Engineer: How does a small helical protein hold a surface where lysine and arginines sit beside glutamates, with only a few valine and leucine side chains between them? Burying the greasy parts must not leave the charged groups without partners. The target is muconolactone Delta-isomerase, a bacterial enzyme that helps break down aromatic compounds.

The target sequence: MEFLVFMELTKTIEGGSKKEVVLREQERLRSRQLSEKGVLLRLWRVPGRRANWGIWNANSCDELHDAIVSLPLFHYMTITVHPLASHPNDPIPLYSGAGK

The starting binder, a minibinder and our first reference: SDEEFIRMLEALIDALERSIKETRETIKILKEEYEENKGTEEGEEIKAAIEKLEERVEEDIRVLREVMELLEEAKREQ

In silico complex, binder last:
Amino acid sequence: MEFLVFMELTKTIEGGSKKEVVLREQERLRSRQLSEKGVLLRLWRVPGRRANWGIWNANSCDELHDAIVSLPLFHYMTITVHPLASHPNDPIPLYSGAGK
Amino acid sequence: SDEEFIRMLEALIDALERSIKETRETIKILKEEYEENKGTEEGEEIKAAIEKLEERVEEDIRVLREVMELLEEAKREQ
């Protein structure tokens, strides 16, 4: 199943800029792990905002939730999830590299 | 606490060093496969993968330097 996920960093990270640097690097490495597992398929920067849109792949809402909350920055973000169903007029086969 | 932050920095350094080492090993293997597939579509895909992994190593090294500086600073303030 694919999900369109919006994430925005909306909360202040206490502990100063040094803690933020560490959390951001931990986030980058965790995102890499999720990508290698086929869970995080795509990410786009929203221009001018500390936000992204992503295509996520999980077998259930529970699996998606566990993946999202495993992000080091989870507690500092506002996140919106849009489940996606297959569309009969989709010109690209579903689940085959999702717009690579 | 200062001790917890230092442990976070040390864990991140370990993760970065492992990532760099493993990525360099993968690059070495891919470079050999590239030589066997020169002039083919598969060879071009391998070359693109190598370039992406080299960018990953460069980024991890840059971050590693920054985190090591943060660790030194944190230990001096203990």

Analyst: The site lies on target helices: K18, R28 and R32 are positive, E25 and E36 negative, Q26 polar, and V21, V22 and L29 nonpolar. Two binder helices face it. In the starting model, F5, M8, L9 and L12 on helix 1 cover V22, while E59, D60 and E73 on helix 2 pair with the basic residues. These structures are computed, and so is the direction of every binding change; no measurement confirms either.

Engineer: Take the mutant F5W, L9F, E73G, E77D. F5 rests against the target's K18 and V22, L9 against V22; E73 forms a salt bridge with K18, and E77 just grazes it. What happens?

Analyst: Predicted binding is unchanged, so the reference stays. W5 keeps K18 but loses V22, and F9 reaches both. G73 and D77 make no steady contact, and binder L70 also loses K18. The added aromatic surface may offset the lost salt bridge, though the replacements are not separated.

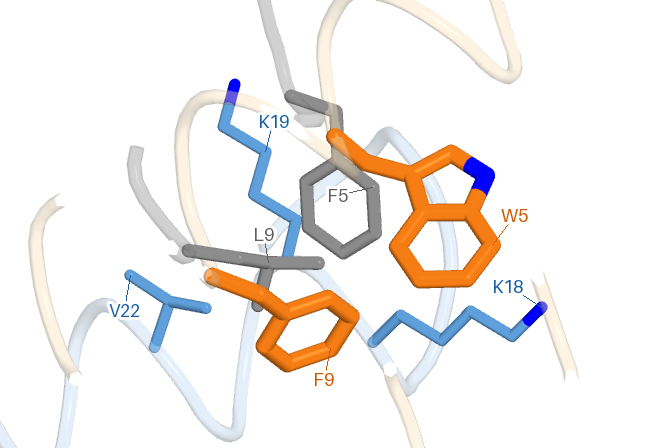
Close-up of F5W and L9F, with the old side chains in gray, the new ones in orange and the target's K18, K19 and V22 in blue. These views use one predicted model apiece and draw its polar contacts as dashes; the discussion ignores those that don't recur across predictions.

Engineer: Now L16S with E59D. L16, on helix 1, lightly touches the target's R28 and L29. E59, on helix 2, lies along R28 and forms a salt bridge with it.

Analyst: This mutant is predicted to weaken binding, and the reference is kept. The modelled complex is too uncertain to read new contacts. Serine is small and polar, so it probably offers L29 less nonpolar surface, but the share of each replacement is unknown.

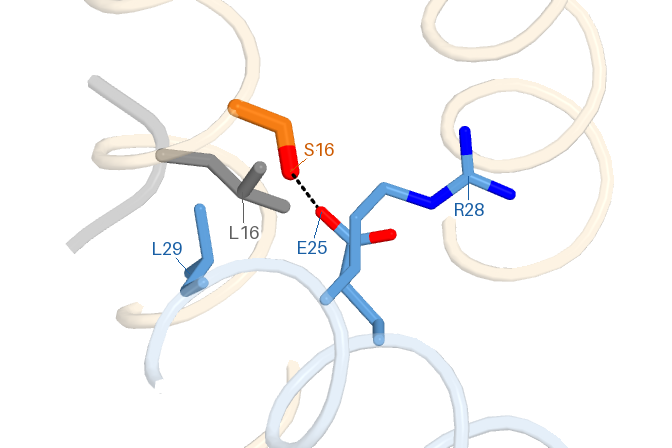
Close-up of L16S beside the target's E25, R28 and L29.

Engineer: What about D60N alone? D60 sits on helix 2 and forms salt bridges with both R28 and R32 of the target.

Analyst: It is predicted to be deleterious, and we stay with the reference. No reliable placement emerges for N60. The likely reason is charge: asparagine is close to aspartate in size but neutral, so it cannot form a salt bridge with either arginine.

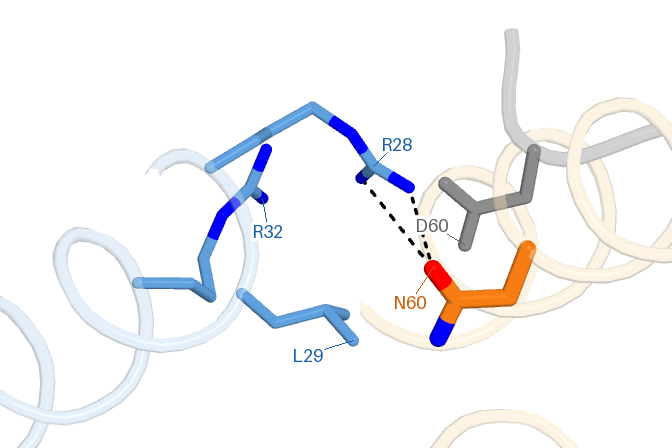
Close-up of D60N beside the target's R28, L29 and R32.

Engineer: Next, L12V and L16I on helix 1. L12 covers the target's V22 and E25; L16 only brushes R28 and L29.

Analyst: Computed binding goes down, so neither replacement is carried forward. The model doesn't settle on a trustworthy arrangement. Both new side chains are still nonpolar, which suggests that shape matters here as well as greasiness; valine is also smaller than leucine. The pair doesn't show which position is more sensitive.

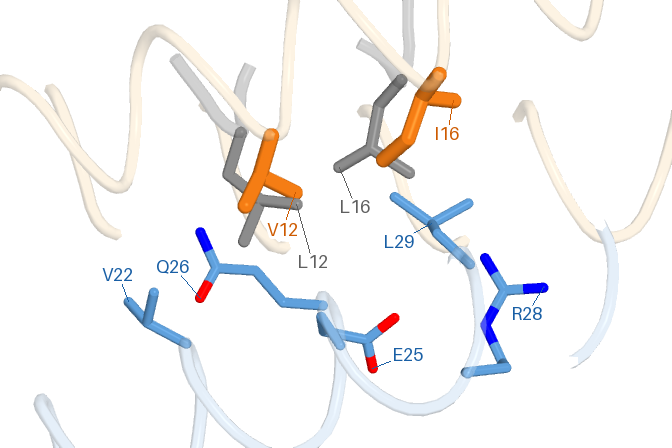
Close-up of L12V and L16I beside the target's V22, E25, Q26, R28 and L29.

Engineer: Then L12M by itself asks about one of those positions. The old leucine still rests on V22 and E25.

Analyst: Predicted affinity is lower, and the reference keeps L12. The new contacts can't be read with confidence. Methionine is nonpolar and about as large as leucine, but unbranched and more flexible, so it may fill this spot less well.

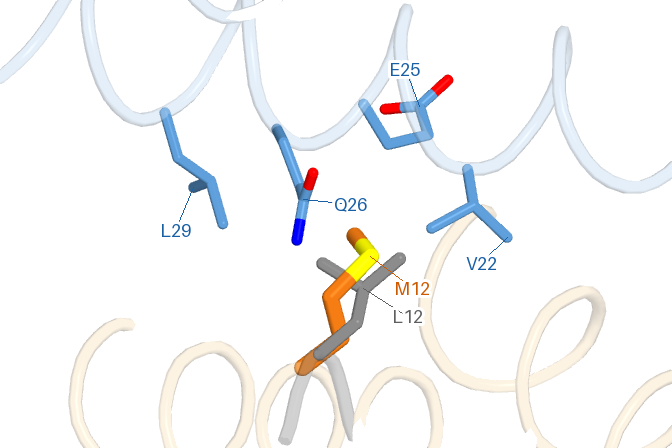
Close-up of L12M beside the target's V22, E25, Q26 and L29.

Engineer: At the far end of helix 2, consider E73L with E77Y. E73 forms a salt bridge with the target's K18, and E77 skims the same lysine.

Analyst: The mutant is predicted to weaken binding; the reference doesn't change. The model leaves the new contacts unresolved. Losing the E73 salt bridge can't be the whole story, since the mutant with G73 also loses it without a predicted penalty. Here, though, both acids near K18 give way to bulky, uncharged side chains, which may suit a lysine poorly.

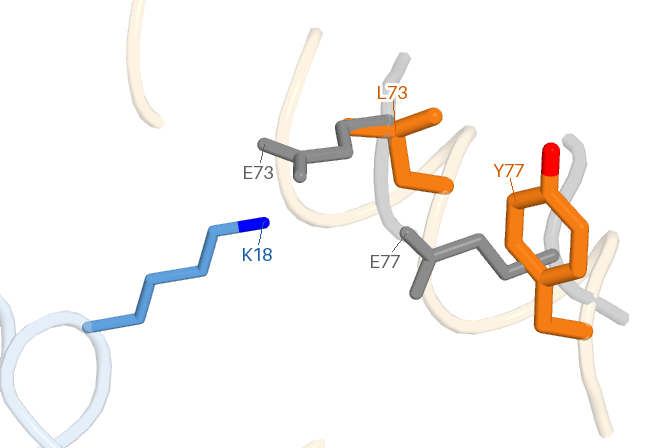
Close-up of E73L and E77Y beside the target's K18.

Engineer: F5W returns, this time with E59T. F5 touches the target's K18 and V22; E59 packs along R28 and pairs with its charge.

Analyst: Predicted binding is unchanged, and the reference stands. W5 holds K18 and V22 and adds K19, while T59 merely grazes R28. Binder M8 also gains L23. Tryptophan's larger aromatic surface may make up for the missing salt bridge, but the two effects can't be separated.

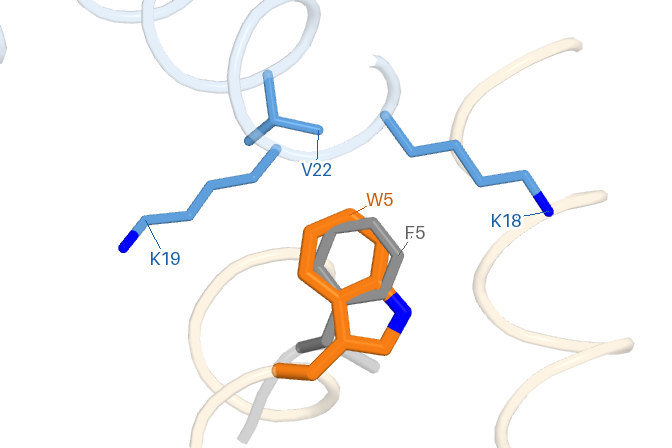
Close-up of F5W beside the target's K18, K19 and V22.

Engineer: Now a single replacement on helix 2: L70F. L70 lies against the target's K18.

Analyst: It is predicted to strengthen binding, plainly, so F70 enters the new reference. F70 keeps K18 and reaches V21 as well. The larger aromatic side chain probably covers more of the lysine's carbon chain and the neighbouring valine. That comes despite L9 losing its packing on V22 and binder E59 coming close to the like-charged E25 of the target.

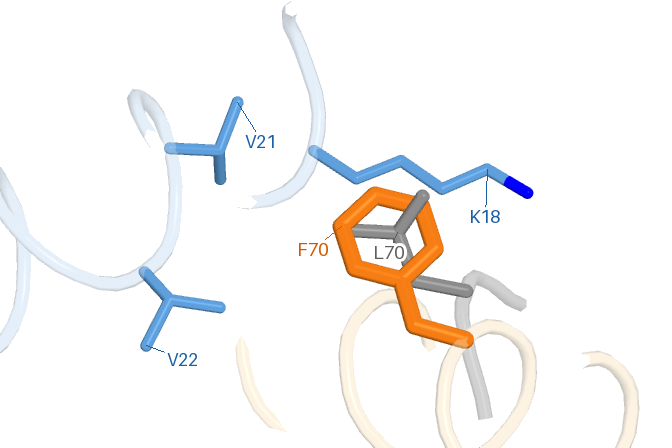
Close-up of L70F beside the target's K18, V21 and V22.

Engineer: From that reference, M8T, A11S, D14A and R65K are made together. M8 covers the target's V22 and L23. The other three old residues, two on helix 1 and one on helix 2, have no steady target contact.

Analyst: The combination is predicted to be beneficial, and all four replacements are carried forward. T8 only brushes V22 and Q26, and the other three still touch nothing steadily. The contacts don't explain the gain, and no replacement can claim it alone.

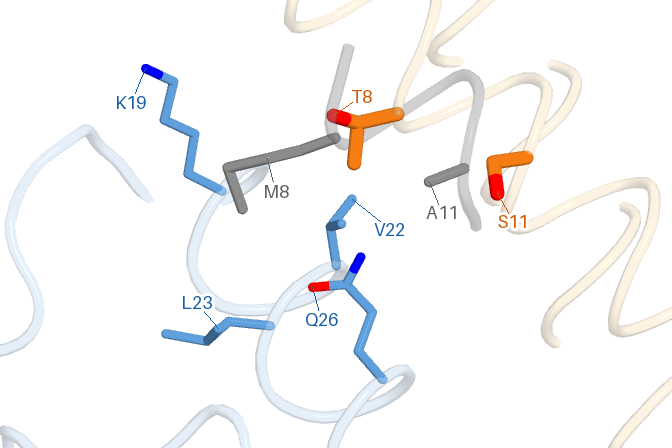
Close-up of M8T and A11S beside the target's K19, V22, L23 and Q26.

Engineer: What if L9V, L16V, E66A and F70D come together? L9 grazes the target's V22, L16 packs against L29, E66 lightly touches V21, and F70 covers K18 and V21.

Analyst: Computed binding goes down by a large margin, and the reference is retained. No dependable contacts can be read. Three nonpolar side chains shrink or become charged; at position 70, aspartate could attract K18 but offers V21 no greasy surface. That may contribute, though the mutant doesn't isolate it.

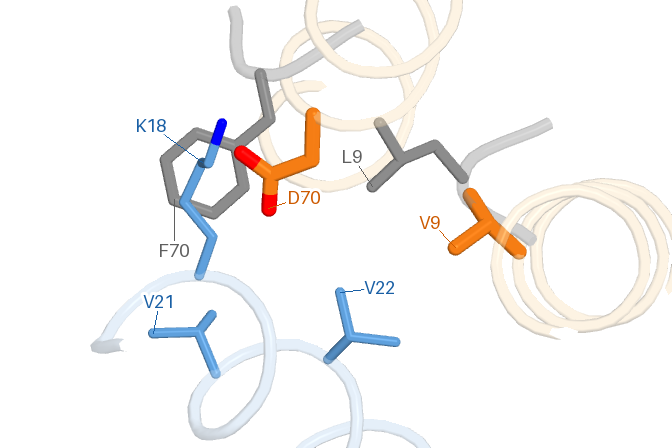
Close-up of F70D and L9V beside the target's K18, V21 and V22.

Engineer: Another helix 2 set is R56F, E58K, M68K and F70W. R56 lies against the target's R32 despite the like charge and pairs with the target's E36. F70 covers K18 and V21, while E58 and M68 touch nothing steadily.

Analyst: Predicted binding is reduced, so the set is dropped. F56 still rests on R32, and W70 keeps both of F70's partners. Binder T23 gains a hydrogen bond to R32, but F5 loses V22, and the salt bridges from R56 to E36, E59 to R28 and D60 to R32 disappear. Lost charge pairing is a plausible cause, with no single replacement to blame.

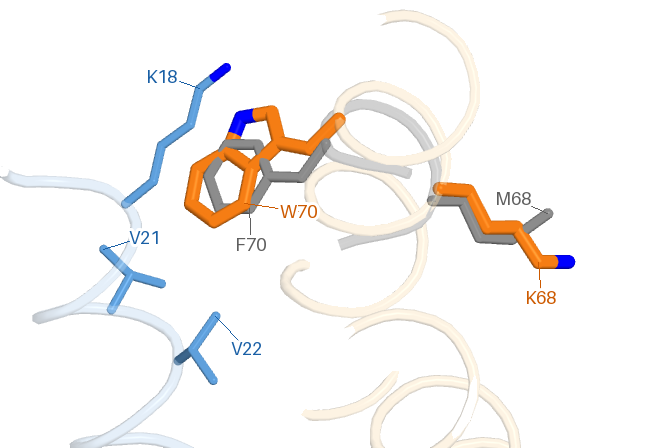
Close-up of F70W and M68K beside the target's K18, V21 and V22.

Engineer: Next come E36K and V63A. The binder's own E36, on helix 1, has no steady target contact. V63, on helix 2, packs against the target's E25.

Analyst: Together they are predicted to strengthen binding greatly, and both join the new reference. K36 still touches nothing steadily, and A63 stays against E25. Binder L12 now reaches Q26 too, while E59 no longer packs on R28. A smaller side chain at 63 may let the helices sit better, but this pair alone can't say which replacement matters.

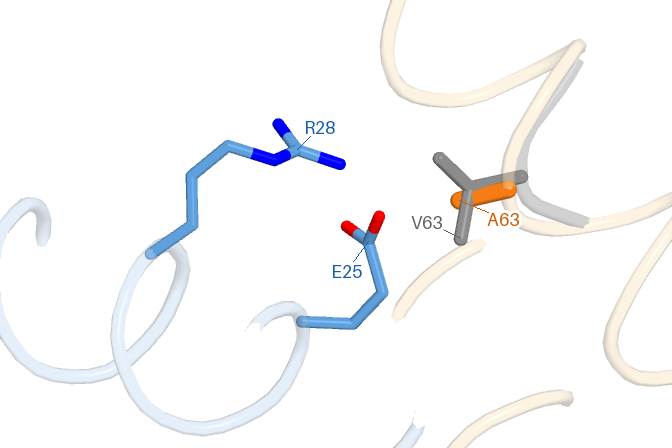
Close-up of V63A beside the target's E25 and R28.

Engineer: With that reference, try F5T and E69Q. F5 covers the target's K18 and V22; E69, on helix 2, has no steady contact.

Analyst: The pair is predicted to be strongly deleterious, and the reference remains. T5 loses both of F5's partners, and Q69 gains none. Threonine is small and partly polar, so the missing aromatic surface is the likelier cause, although E69Q comes with it.

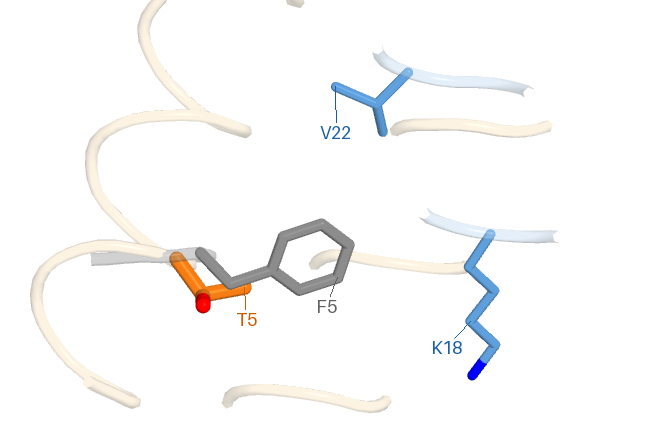
Close-up of F5T beside the target's K18 and V22.

Engineer: A broader mutant carries F5Q, L9Q, L16A and F70M. F5 sits on K18 and V22 of the target, L9 skims V22, L16 packs on L29, and F70 covers K18 and V21.

Analyst: Predicted affinity is far lower, and nothing is adopted. The new arrangement is too uncertain to interpret. Two polar glutamines, a small alanine and the loss of both phenylalanines probably leave less nonpolar and aromatic surface, but the damage can't be divided among them.

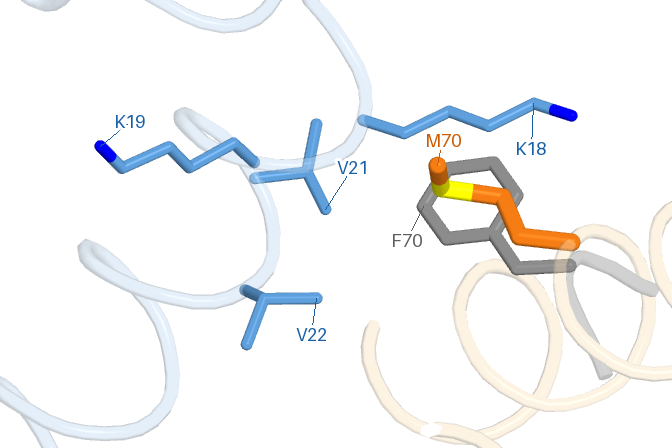
Close-up of F70M, with the mutant laid onto the earlier design's pose, beside the target's K18, K19, V21 and V22.

Engineer: How does F5Y with L12H fare? F5 still covers the target's K18 and V22, and L12 touches V22, E25 and Q26.

Analyst: Binding is predicted to weaken sharply; the reference is unchanged. Y5 only skims K18 and V22. H12 keeps E25 and Q26 and adds L29, but loses V22. Binder L9 and F70 both gain V22, so contact is not simply lost. Added polarity at two greasy positions is a reasonable explanation, without showing which one costs more.

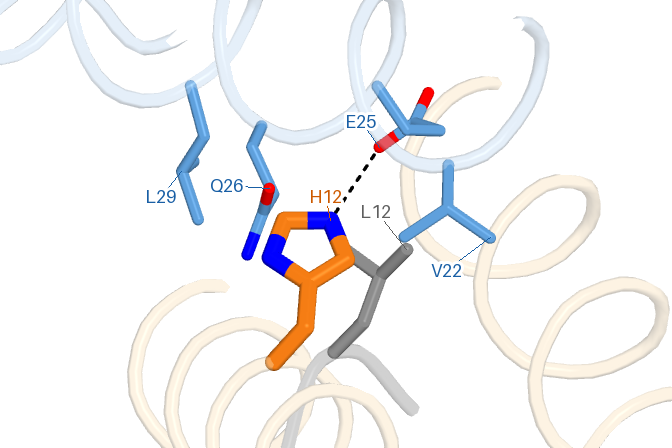
Close-up of L12H beside the target's V22, E25, Q26 and L29.

Engineer: And L9Y alone? The old leucine, on helix 1, barely meets the target's V22.

Analyst: It is predicted to be highly deleterious, so L9 stays. Y9 packs on V22 and E59 gains a salt bridge with R32, yet F5 loses V22. The larger, more polar tyrosine may displace F5, but the contacts don't fully explain so large a drop.

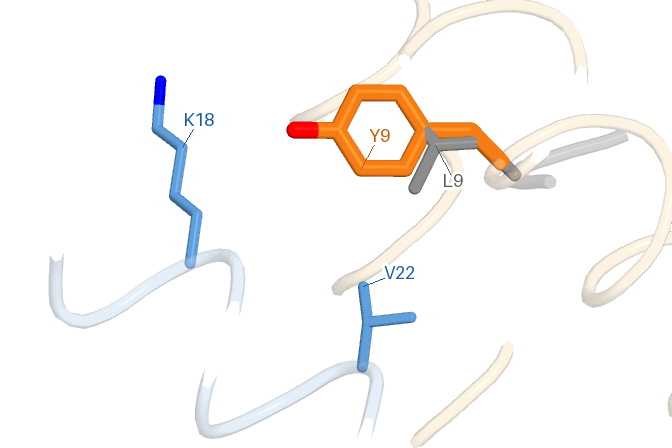
Close-up of L9Y beside the target's K18 and V22.

Engineer: Consider T23L, also on helix 1. T23 has no steady target contact in the reference.

Analyst: Computed binding holds level, and the reference keeps T23. L23 just grazes R32, and E59 gains a salt bridge with that arginine. A nonpolar side chain has little to offer a charged one, which may be why the change brings no predicted benefit.

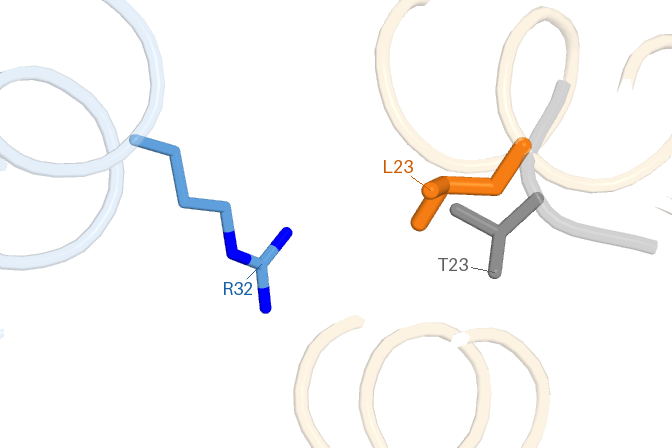
Close-up of T23L beside the target's R32.

Engineer: Now A63V reverses one earlier replacement while K36 stays. A63 packs on the target's E25.

Analyst: Predicted binding is greatly reduced, so A63 is kept. V63 still touches E25, but L12 loses Q26 and E59 again comes close to the like-charged E25. This isolates a strong preference for alanine in this reference, probably because valine is bulkier. The separate effect of E36K remains unknown.

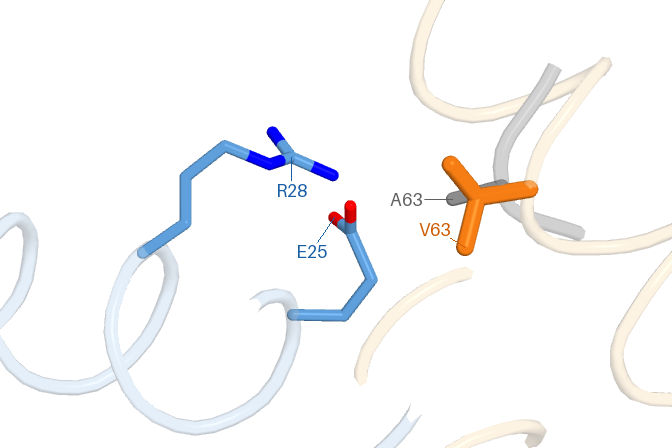
Close-up of A63V beside the target's E25 and R28.

Engineer: Finally, L16K, E66L, F70L and E73Y. L16 packs on the target's L29, E66 skims V21, F70 covers K18 and V21, and E73 pairs with K18.

Analyst: The mutant is predicted to weaken binding severely, and the reference survives. Its contacts can't be assigned reliably. Lysine at 16 puts a positive charge where leucine met L29, near the target's arginines, which may hurt. The other replacements could contribute too.

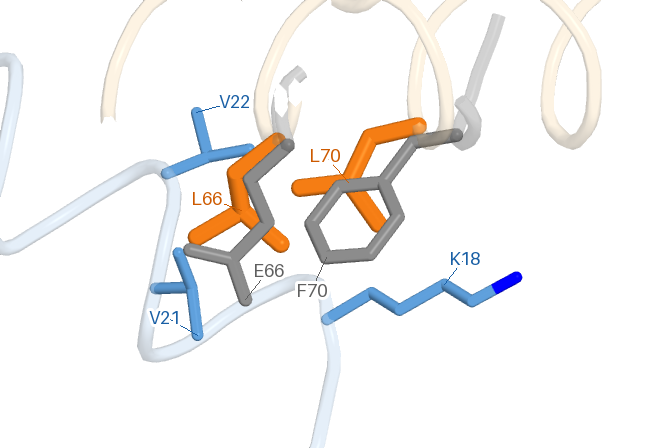
Close-up of F70L and E66L beside the target's K18, V21 and V22.

Engineer: Which design is best overall, then?

Analyst: The reference that includes E36K and V63A. Relative to the start it carries M8T, A11S, D14A, E36K, V63A, R65K and L70F, and its computed binding is far stronger.

The best design: SDEEFIRTLESLIAALERSIKETRETIKILKEEYEKNKGTEEGEEIKAAIEKLEERVEEDIRALKEVMEFLEEAKREQ

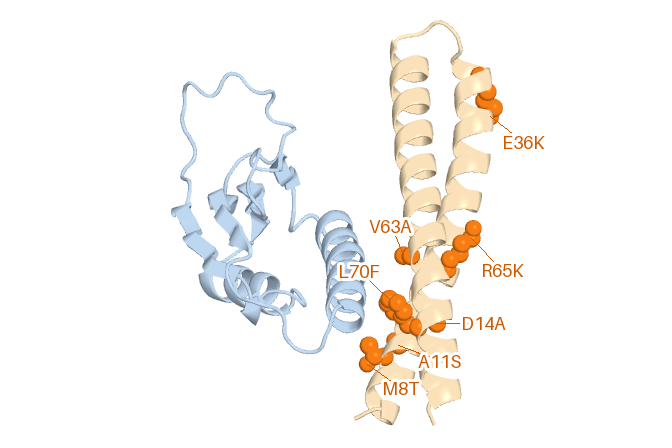
The whole complex, with the target in pale blue, the binder in pale orange and the side chains that differ from the start as orange spheres.

Engineer: What does this target want from a binder?

Analyst: The predictions favor a greasy strip edged with acids. On helix 1, they favor a nonpolar aromatic at 5 over K18 and V22: F5 serves well, W5 is tolerated in two combinations, and the mutants with threonine, glutamine or tyrosine there all fare much worse, though always with other changes. Leucine is the safe choice at 9, where tyrosine alone is costly, and at 12, where even methionine is unfavorable. Leucine at 16 looks sensible against L29, but no mutant tests it alone.

On helix 2, F70 is favored over leucine by a direct test, covering K18 and V21. Alanine at 63 is strongly favored over valine beside E25, so more bulk is not always better. D60 should keep its negative charge for R28 and R32. E59 and E73 also pair with basic residues, but the evidence is less firm, because some combinations that lose those salt bridges show no predicted loss. R56 rests on R32, and its replacement is tested only within a larger set.

What to avoid, then, is polarity in the greasy strip, extra bulk at 63 and loss of the acid at 60. The gain that arrives with M8T, A11S, D14A and R65K remains a shared result without a clear contact-based cause.